Researcher: The target is biotin--[acetyl-CoA-carboxylase] ligase from Phoenicibacter congonensis.

Target sequence: MLVDSWNVQWFDETPSTNVEVKNRINEGVAPGYVAVGRKQTSGYGMRGHVWVSPVGGLYFSLLLQPTLPPEQLSEIPMRVARAVMEGLQPLSIEELTIKPQNDIVLKRSYSPDSETREKLVGISTEIYKERLCVGIGVNVFHPEDEKEPTGANIPVYLEDFNTRELSLETVLNAVLPVLNAKLVV

Starting minibinder sequence: MKTFKTKKEAVKYIFEKLDELKEEHDVDQDVSEESDDIEDLKANLILLEANGGSDIEAFDEIIKEAREILE

Here is the predicted structure of the unmutated complex.
Amino acid sequence: MLVDSWNVQWFDETPSTNVEVKNRINEGVAPGYVAVGRKQTSGYGMRGHVWVSPVGGLYFSLLLQPTLPPEQLSEIPMRVARAVMEGLQPLSIEELTIKPQNDIVLKRSYSPDSETREKLVGISTEIYKERLCVGIGVNVFHPEDEKEPTGANIPVYLEDFNTRELSLETVLNAVLPVLNAKLVV
Amino acid sequence: MKTFKTKKEAVKYIFEKLDELKEEHDVDQDVSEESDDIEDLKANLILLEANGGSDIEAFDEIIKEAREILE
């Protein structure tokens, strides 16, 4: 198992759940902390990428301890994506797939050469003071002020293809156990 | 301060300089705060590259942090 237990903290609003994890790292908090935000005002993915985070999505970040040797660090983004996809697939009538290395998209519209993707999940990974911060954004519910997409990623929302009753809590509880059982970092 | 035209050049230079610093600091106490920052930078460059981060903007902050350490 990745951690003994998850220590989950919910935020109605935060600059970023990644920032919350980094703050806990500075405070010496042990691996297994999870920051969950209902809204992010300054959400980000990989360095330099903006992650728009309106109310409706599930935004959470994990404080983890990497144990893999340096030559295997490059495997972490795909390992995270696989575990997240495994947790989410039972909630979706549409088949999910990974756009390498860190996006989960609908398989129905994905090929390596596609100009657009129907993106459900974004994932970031970052080392901070020898800890691993994993950020995960899941499009669960449509936001009130949804804009038309202008880039390659077309947001899709789990509520449009879910197989059962849906809440941010049910999505989080579908993913965290799989991460704990399957993820090696 | 050295400037670079491509991300590949910047990454190569940073790795070379970080490796030089590591060799100059022989053994013993690798727990220095500076040594930890160097290892964080190396790890984040690997993760960023693995995420398909060929975008120069995605590397800008890592390069900035590396320059602060190498000064």

Modeller: All the structures and outcomes here are computed predictions, and none comes from a binding measurement.

Researcher: What does L47T do, in the binder's second helix?

Modeller: Predicted binding is reduced. Threonine is smaller and more polar than leucine, and less suited to a helix. However, neither sequence has a reliable placement on the target, so no contact explains the result. The starting design remains the parent sequence.

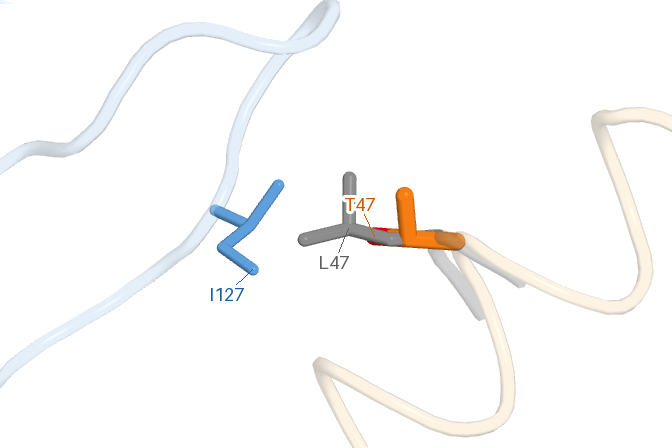
L47T near target Ile127, with the old binder overlaid on the new pose, the old side chain gray, the new one orange and target residues blue. The close-ups each come from a single predicted structure, whose polar contacts are dashed; the text counts only contacts that most of the models share.

Researcher: And N44V/I46W, in the same helix?

Modeller: The pair is predicted to destabilize the complex. It removes a polar amide and adds a bulky ring, but the binding position is still uncertain and the two effects cannot be separated. Neither substitution is kept.

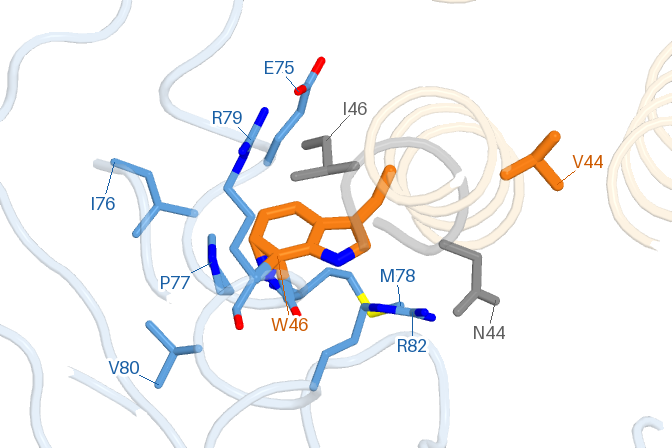
N44V/I46W with target Glu75 to Val80 and Arg82, the old binder overlaid on the new pose.

Researcher: What about L47A?

Modeller: Predicted binding is weaker, again without a trustworthy pose. Alanine suits a helix well, so the results with alanine and threonine together suggest that leucine's large hydrophobic side chain is what matters. Leu47 stays.

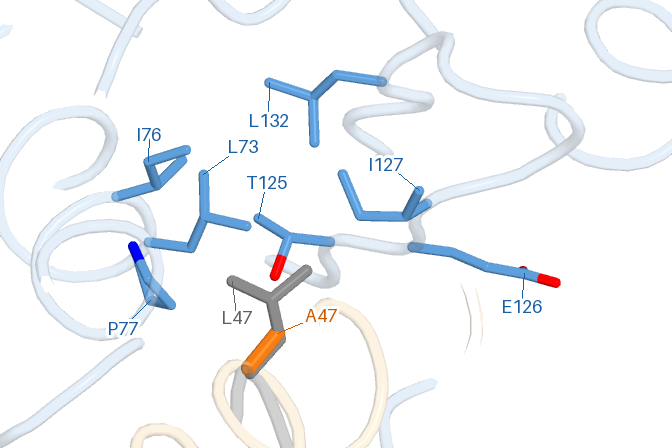
L47A with target residues including Leu73, Ile76, Pro77 and Ile127.

Researcher: How does N44D/E57N fare?

Modeller: The predicted effect is negative. The binder gains a negative charge in its second helix and loses one in its third. With no settled pose before or after, the cause is unclear, and the parent sequence stands.

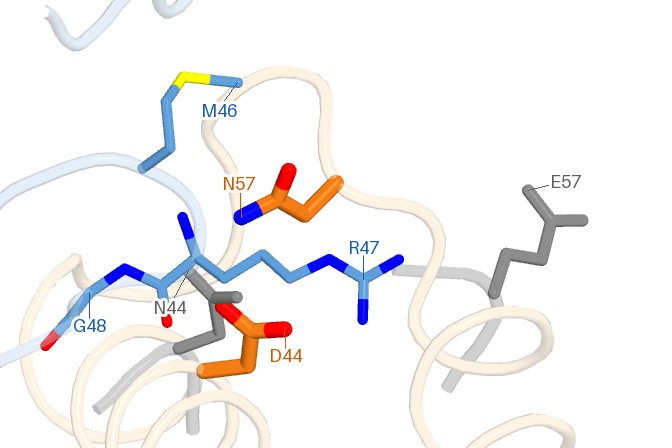
N44D/E57N with target Met46, Arg47 and Gly48, the old binder overlaid on the new pose.

Researcher: What happens with I38P, at the start of the second helix?

Modeller: Predicted binding is improved, and the binder now takes a defined position on the target. Pro38 itself makes no consistent contact, so the benefit is probably indirect. Proline is well tolerated at the beginning of a helix, where it may steady the turn out of the preceding loop. This variant becomes the parent sequence.

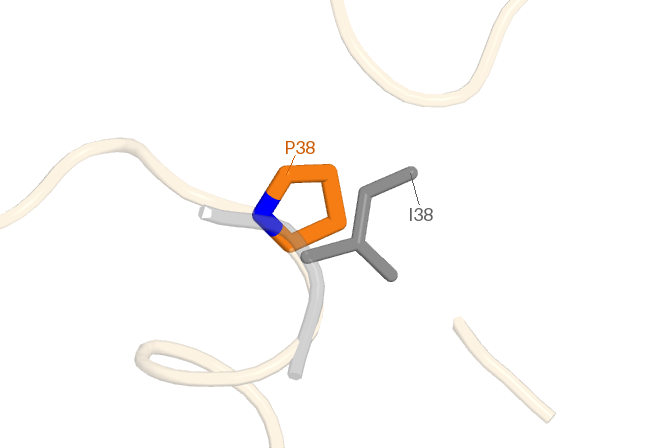
I38P, with no target residue near enough to be drawn.

Researcher: On that background, what does I46L do?

Modeller: It is predicted to destabilize the complex. Binder Ile46 rests against target Leu73 and Ser74, whereas with leucine the pose becomes uncertain. The two side chains are equal in size but branch at different points, so shape seems to count as well as hydrophobicity. Ile46 is retained.

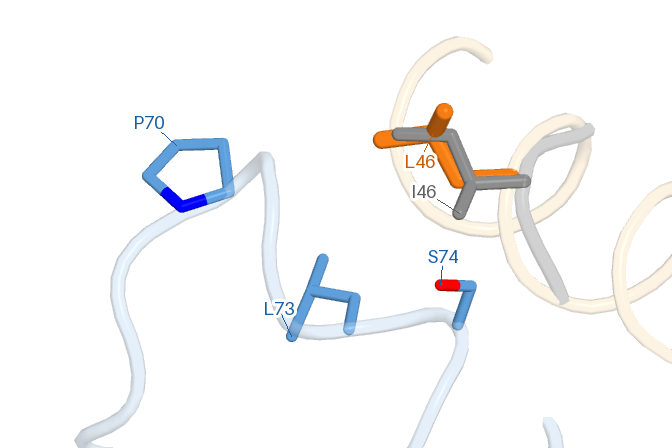
I46L with target Pro70, Leu73 and Ser74.

Researcher: And S35P, in the loop before that helix?

Modeller: Predicted binding is weaker. Binder Ser35 lies against target Tyr128, and the proline variant has no dependable placement. Proline removes the hydroxyl and restricts the backbone, either of which could disturb this loop. The parent sequence keeps serine.

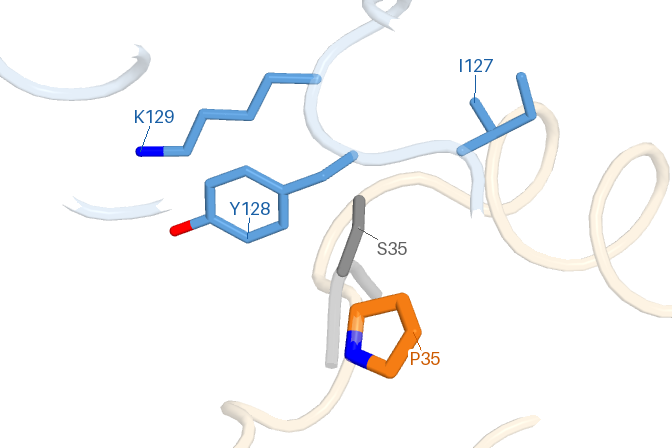
S35P with target Ile127, Tyr128 and Lys129.

Researcher: What about its neighbor, E34Y?

Modeller: The predicted effect is positive. Binder Glu34 only grazes target Glu126, while tyrosine settles against it. Replacing an acid near another acid with a broad, neutral ring plausibly eases repulsion and adds contact surface. Elsewhere, binder Phe59 gains contact with target Arg47, though binder Ser32 loses its hydrogen bond to target Lys22. E34Y is carried forward.

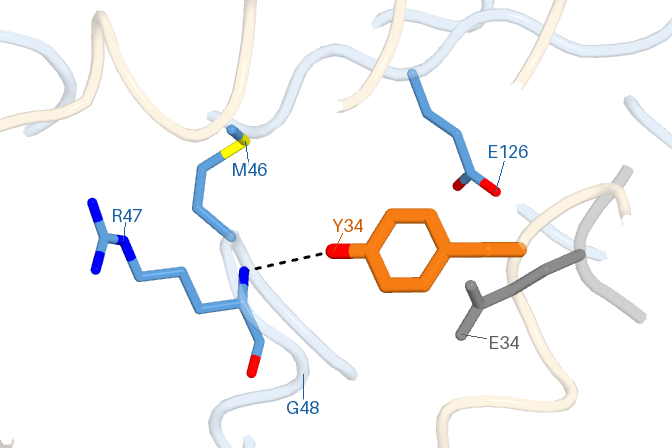
E34Y with target Met46, Arg47, Gly48 and Glu126.

Researcher: How does E33D/L48I compare?

Modeller: Predicted binding is essentially unchanged. Binder residue 33 keeps its backbone hydrogen bond to target Lys22, and binder residue 48 keeps both its backbone hydrogen bond and its packing with target Arg47. Backbone bonds need no particular side chain, which may be why these conservative substitutions are tolerated. The parent sequence stays as it is.

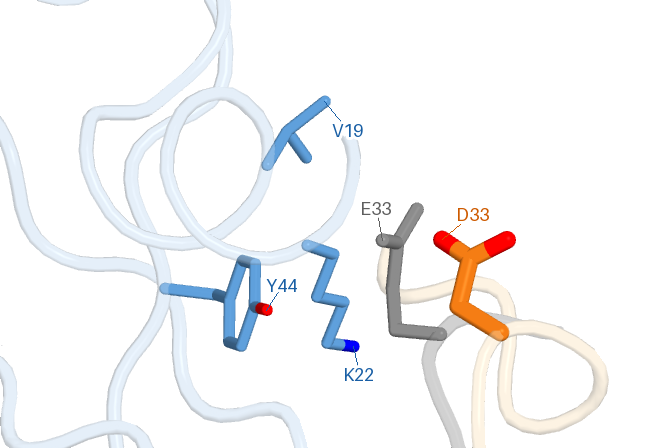
E33D with target Val19, Lys22 and Tyr44.

Researcher: What does Q29E/A50G do, with one substitution in the loop and one in the second helix?

Modeller: Predicted binding is reduced. Binder Gln29 hydrogen-bonds to the backbone of target Arg47 and touches Gly48, while glutamate instead lies along Arg47 and forms a salt bridge with it. Binder Ala50 sits against target Ser74, but glycine only brushes Ser74 and Gln101. Binder Leu47 also shifts from target Pro77 to Ile76, and binder Asp28 and Asn44 lose contact with target Val50 and Glu126, respectively. The new salt bridge may not make up for the lost packing, though neither substitution can be blamed alone. Both are dropped.

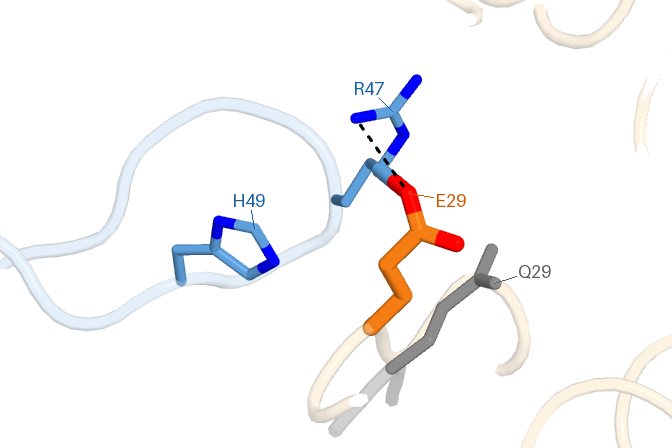
Q29E with target Arg47 and His49, the old binder overlaid on the new pose.

Researcher: And L48R?

Modeller: This variant is predicted to destabilize the complex. Binder residue 48 still touches target Arg47 but loses its backbone hydrogen bond to it. That target arginine also loses its contact with binder Phe59 and its salt bridge with binder Asp60, gaining a backbone hydrogen bond from binder Gly53. Placing one positive charge beside another probably unsettles the group. Leu48 remains.

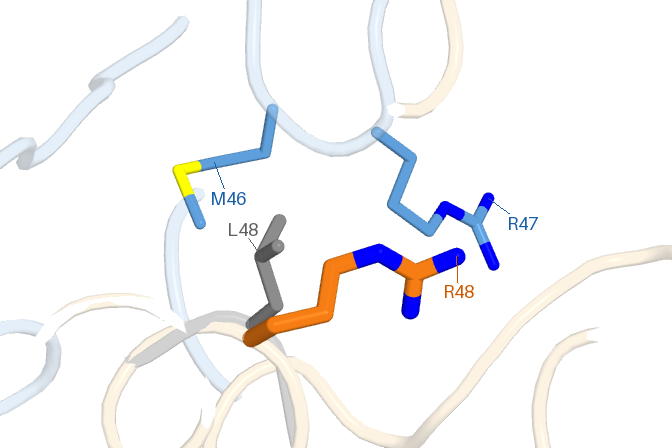
L48R with target Met46 and Arg47.

Researcher: What about D40T, early in the second helix?

Modeller: The predicted effect is negative. Binder Asp40 nestles against target Ile127, Tyr128 and Lys129, and hydrogen-bonds to the backbone of Lys129 and Glu130. Threonine keeps only a faint contact with Ile127, presumably because it cannot replace a carboxylate that accepts bonds from backbone amides. Binder Ala50 and Asn51 gain contacts with target Pro77 and Asn102, but the interactions with target Lys22 through binder Glu33 and with Glu126 through Asn44 disappear. Asp40 is kept.

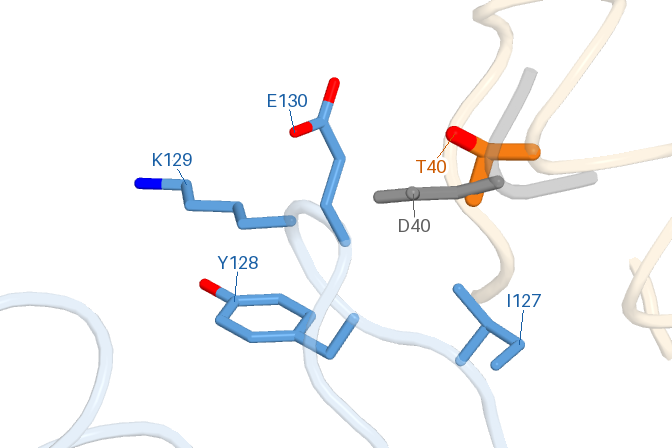
D40T with target Ile127, Tyr128, Lys129 and Glu130.

Researcher: How does S35L fare?

Modeller: Predicted binding is much weaker. In place of serine's contact with target Tyr128, there is no reliable pose at all. Since proline also loses the pose, this loop position seems to need a small polar residue, and serine stays.

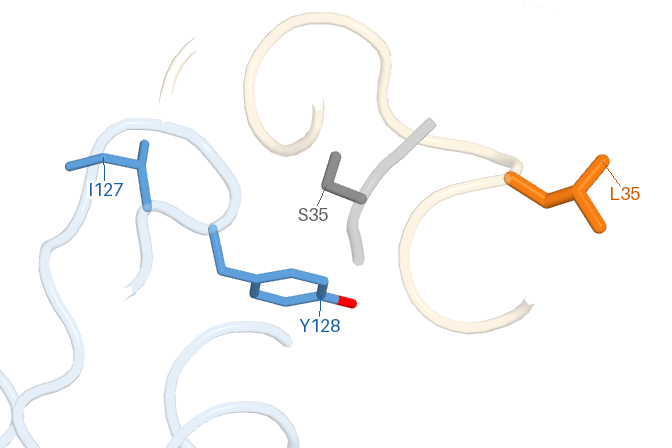
S35L with target Ile127 and Tyr128, the variant overlaid on the earlier design's pose.

Researcher: What happens with E33M?

Modeller: It is predicted to stabilize the complex. The backbone hydrogen bond to target Lys22 persists, and methionine adds contact with target Tyr44. A flexible nonpolar side chain can lie against an aromatic ring, a contact that neither glutamate nor aspartate makes here. Met33 joins the parent sequence.

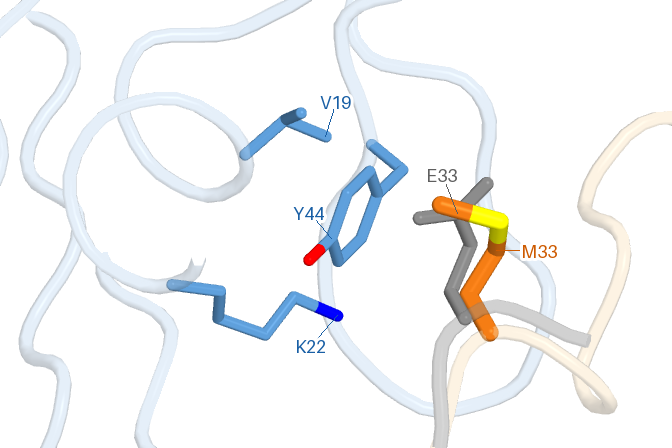
E33M with target Val19, Lys22 and Tyr44.

Researcher: And F15Q, in the first helix?

Modeller: Predicted binding is sharply reduced. Neither side chain has a lasting contact with the target, yet binder Met33 loses its backbone bond to target Lys22, and binder Tyr34 leaves target Glu126. The phenylalanine may support the binder's own fold and so help position the loop. This variant is set aside.

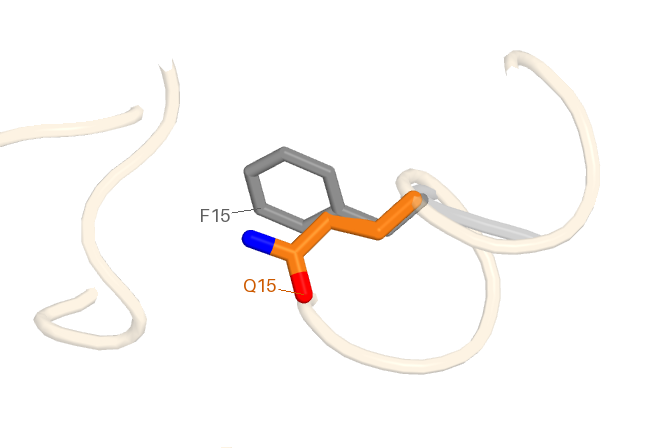
F15Q, with no target residue near enough to be drawn.

Researcher: What about F15Q/G53L, which also changes the loop after the second helix?

Modeller: Predicted binding is stronger than for the parent sequence. Neither position touches the target consistently, before or after, but the pose shifts. Binder Asp30 gains hydrogen bonds to target Ser16 and Asn18, and binder Val31 meets target Val19. Meanwhile, binder Tyr34 and Asn51 lose contact with target Glu126 and Met46, respectively. Both substitutions are carried forward.

Because F15Q alone is strongly unfavorable in the predictions, Leu53 makes the difference on that background, perhaps by changing the binder's internal packing. G53L is not tested alone, so whether Gln15 contributes is unknown.

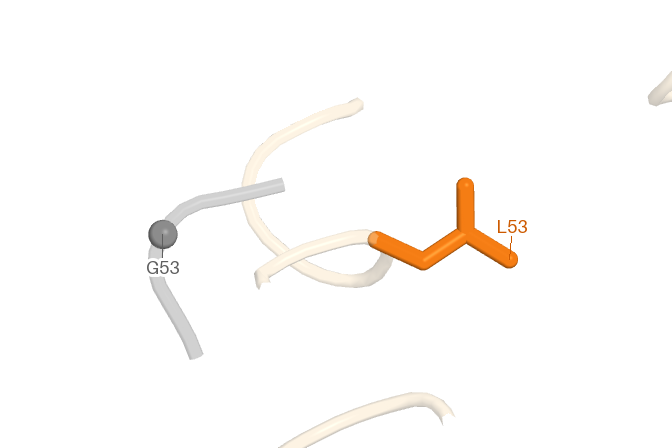
G53L, with the old binder overlaid on the new pose and no target residue near enough to be drawn.

Researcher: What does N44D do by itself on this parent sequence?

Modeller: The predicted effect is strongly negative. Binder Asn44 fits against target Glu126 and Ile127 and hydrogen-bonds to the Ile127 backbone, while the aspartate variant has no secure pose. Aspartate has almost the same shape, but it lacks the amide's hydrogen-bond donor and would bring a negative charge next to Glu126. Either could explain the loss, and Asn44 stays.

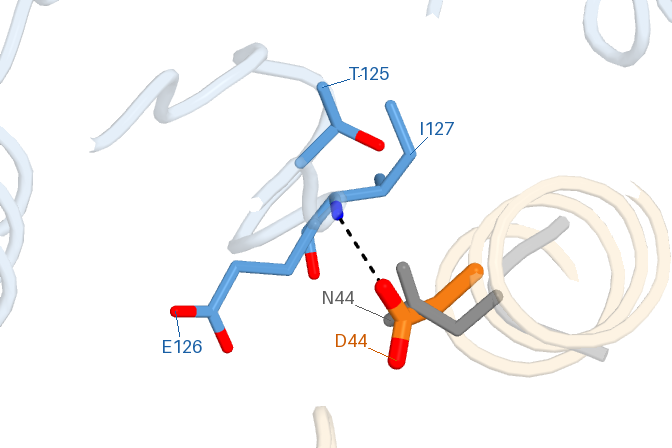
N44D with target Thr125, Glu126 and Ile127.

Researcher: And A50G on its own?

Modeller: Predicted binding is far weaker. Binder Ala50 fits against target Ser74 and Pro77, which glycine scarcely reaches. The pose moves, and binder Asp30 and Val31 lose their contacts with target Ser16, Asn18 and Val19. Binder Asp28 gains a salt bridge to target Lys119 and a hydrogen bond to Asn153, but also comes close to the like-charged Asp103. Alanine's methyl group probably both fills a small space and steadies the helix, so it is retained.

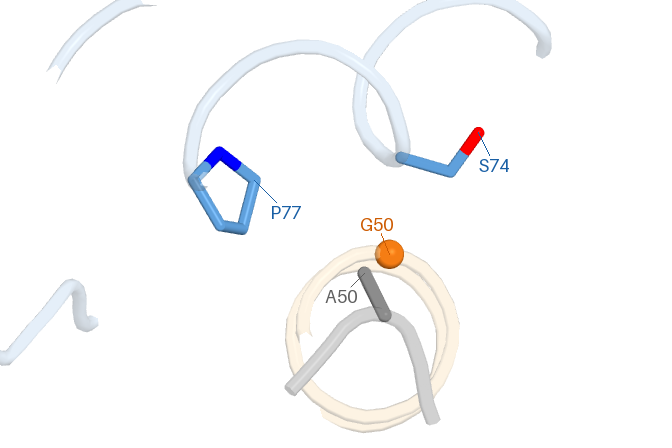
A50G with target Ser74 and Pro77.

Researcher: Which design is best overall?

Modeller: The one carrying F15Q/E33M/E34Y/I38P/G53L. Its predicted binding is far stronger than that of the starting design, and its interface is modelled with confidence.

Final sequence: MKTFKTKKEAVKYIQEKLDELKEEHDVDQDVSMYSDDPEDLKANLILLEANGLSDIEAFDEIIKEAREILE

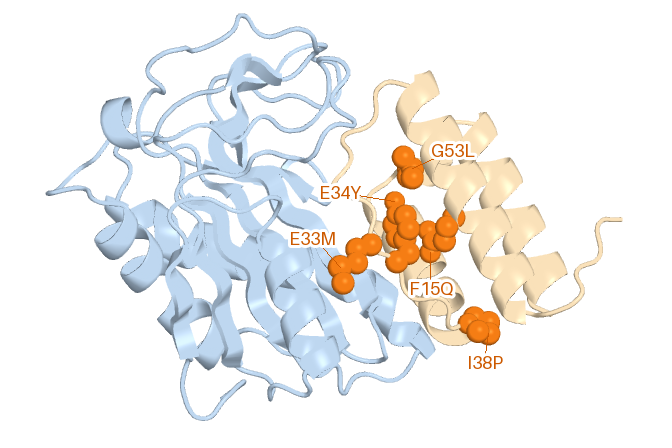
The whole final complex, with the target pale blue, the binder pale orange and the side chains that differ from the start shown as orange spheres.

Researcher: What does this target want from a binder?

Modeller: The predictions favor a helix that is polar at one end and hydrophobic toward the other. At the polar end, binder Asp40 bonds to the backbone of target Lys129 and Glu130, and the neutral amide of binder Asn44 bonds to the backbone of target Ile127. Further along, binder Ile46, Leu47 and Ala50 cover the target patch formed by Leu73, Ser74 and Pro77. These positions appear to need a beta-branched hydrophobic side chain, a large hydrophobic one and a methyl group, respectively.

In the binder's preceding loop, the predictions favor a small serine at 35 beside target Tyr128, and a nonpolar methionine at 33, which ends up against target Val19 and Lys22. Tyrosine is preferred to glutamate at 34, although its contact with target Glu126 does not survive the later shift in pose. The final model also has binder Asp30 bonding to target Ser16 and Asn18, binder Val31 against target Val19, and binder Glu23 in a salt bridge with target Arg47, but no variant tests those positions. Away from the interface, Pro38 and the Gln15/Leu53 pair are favored, probably for the way they shape the binder.

The predictions argue against an acid near target Glu126, an arginine beside target Arg47, and proline or leucine at binder position 35. They also disfavor threonine at 40, leucine at 46, smaller side chains at 47 or 50, and Gln15 without Leu53.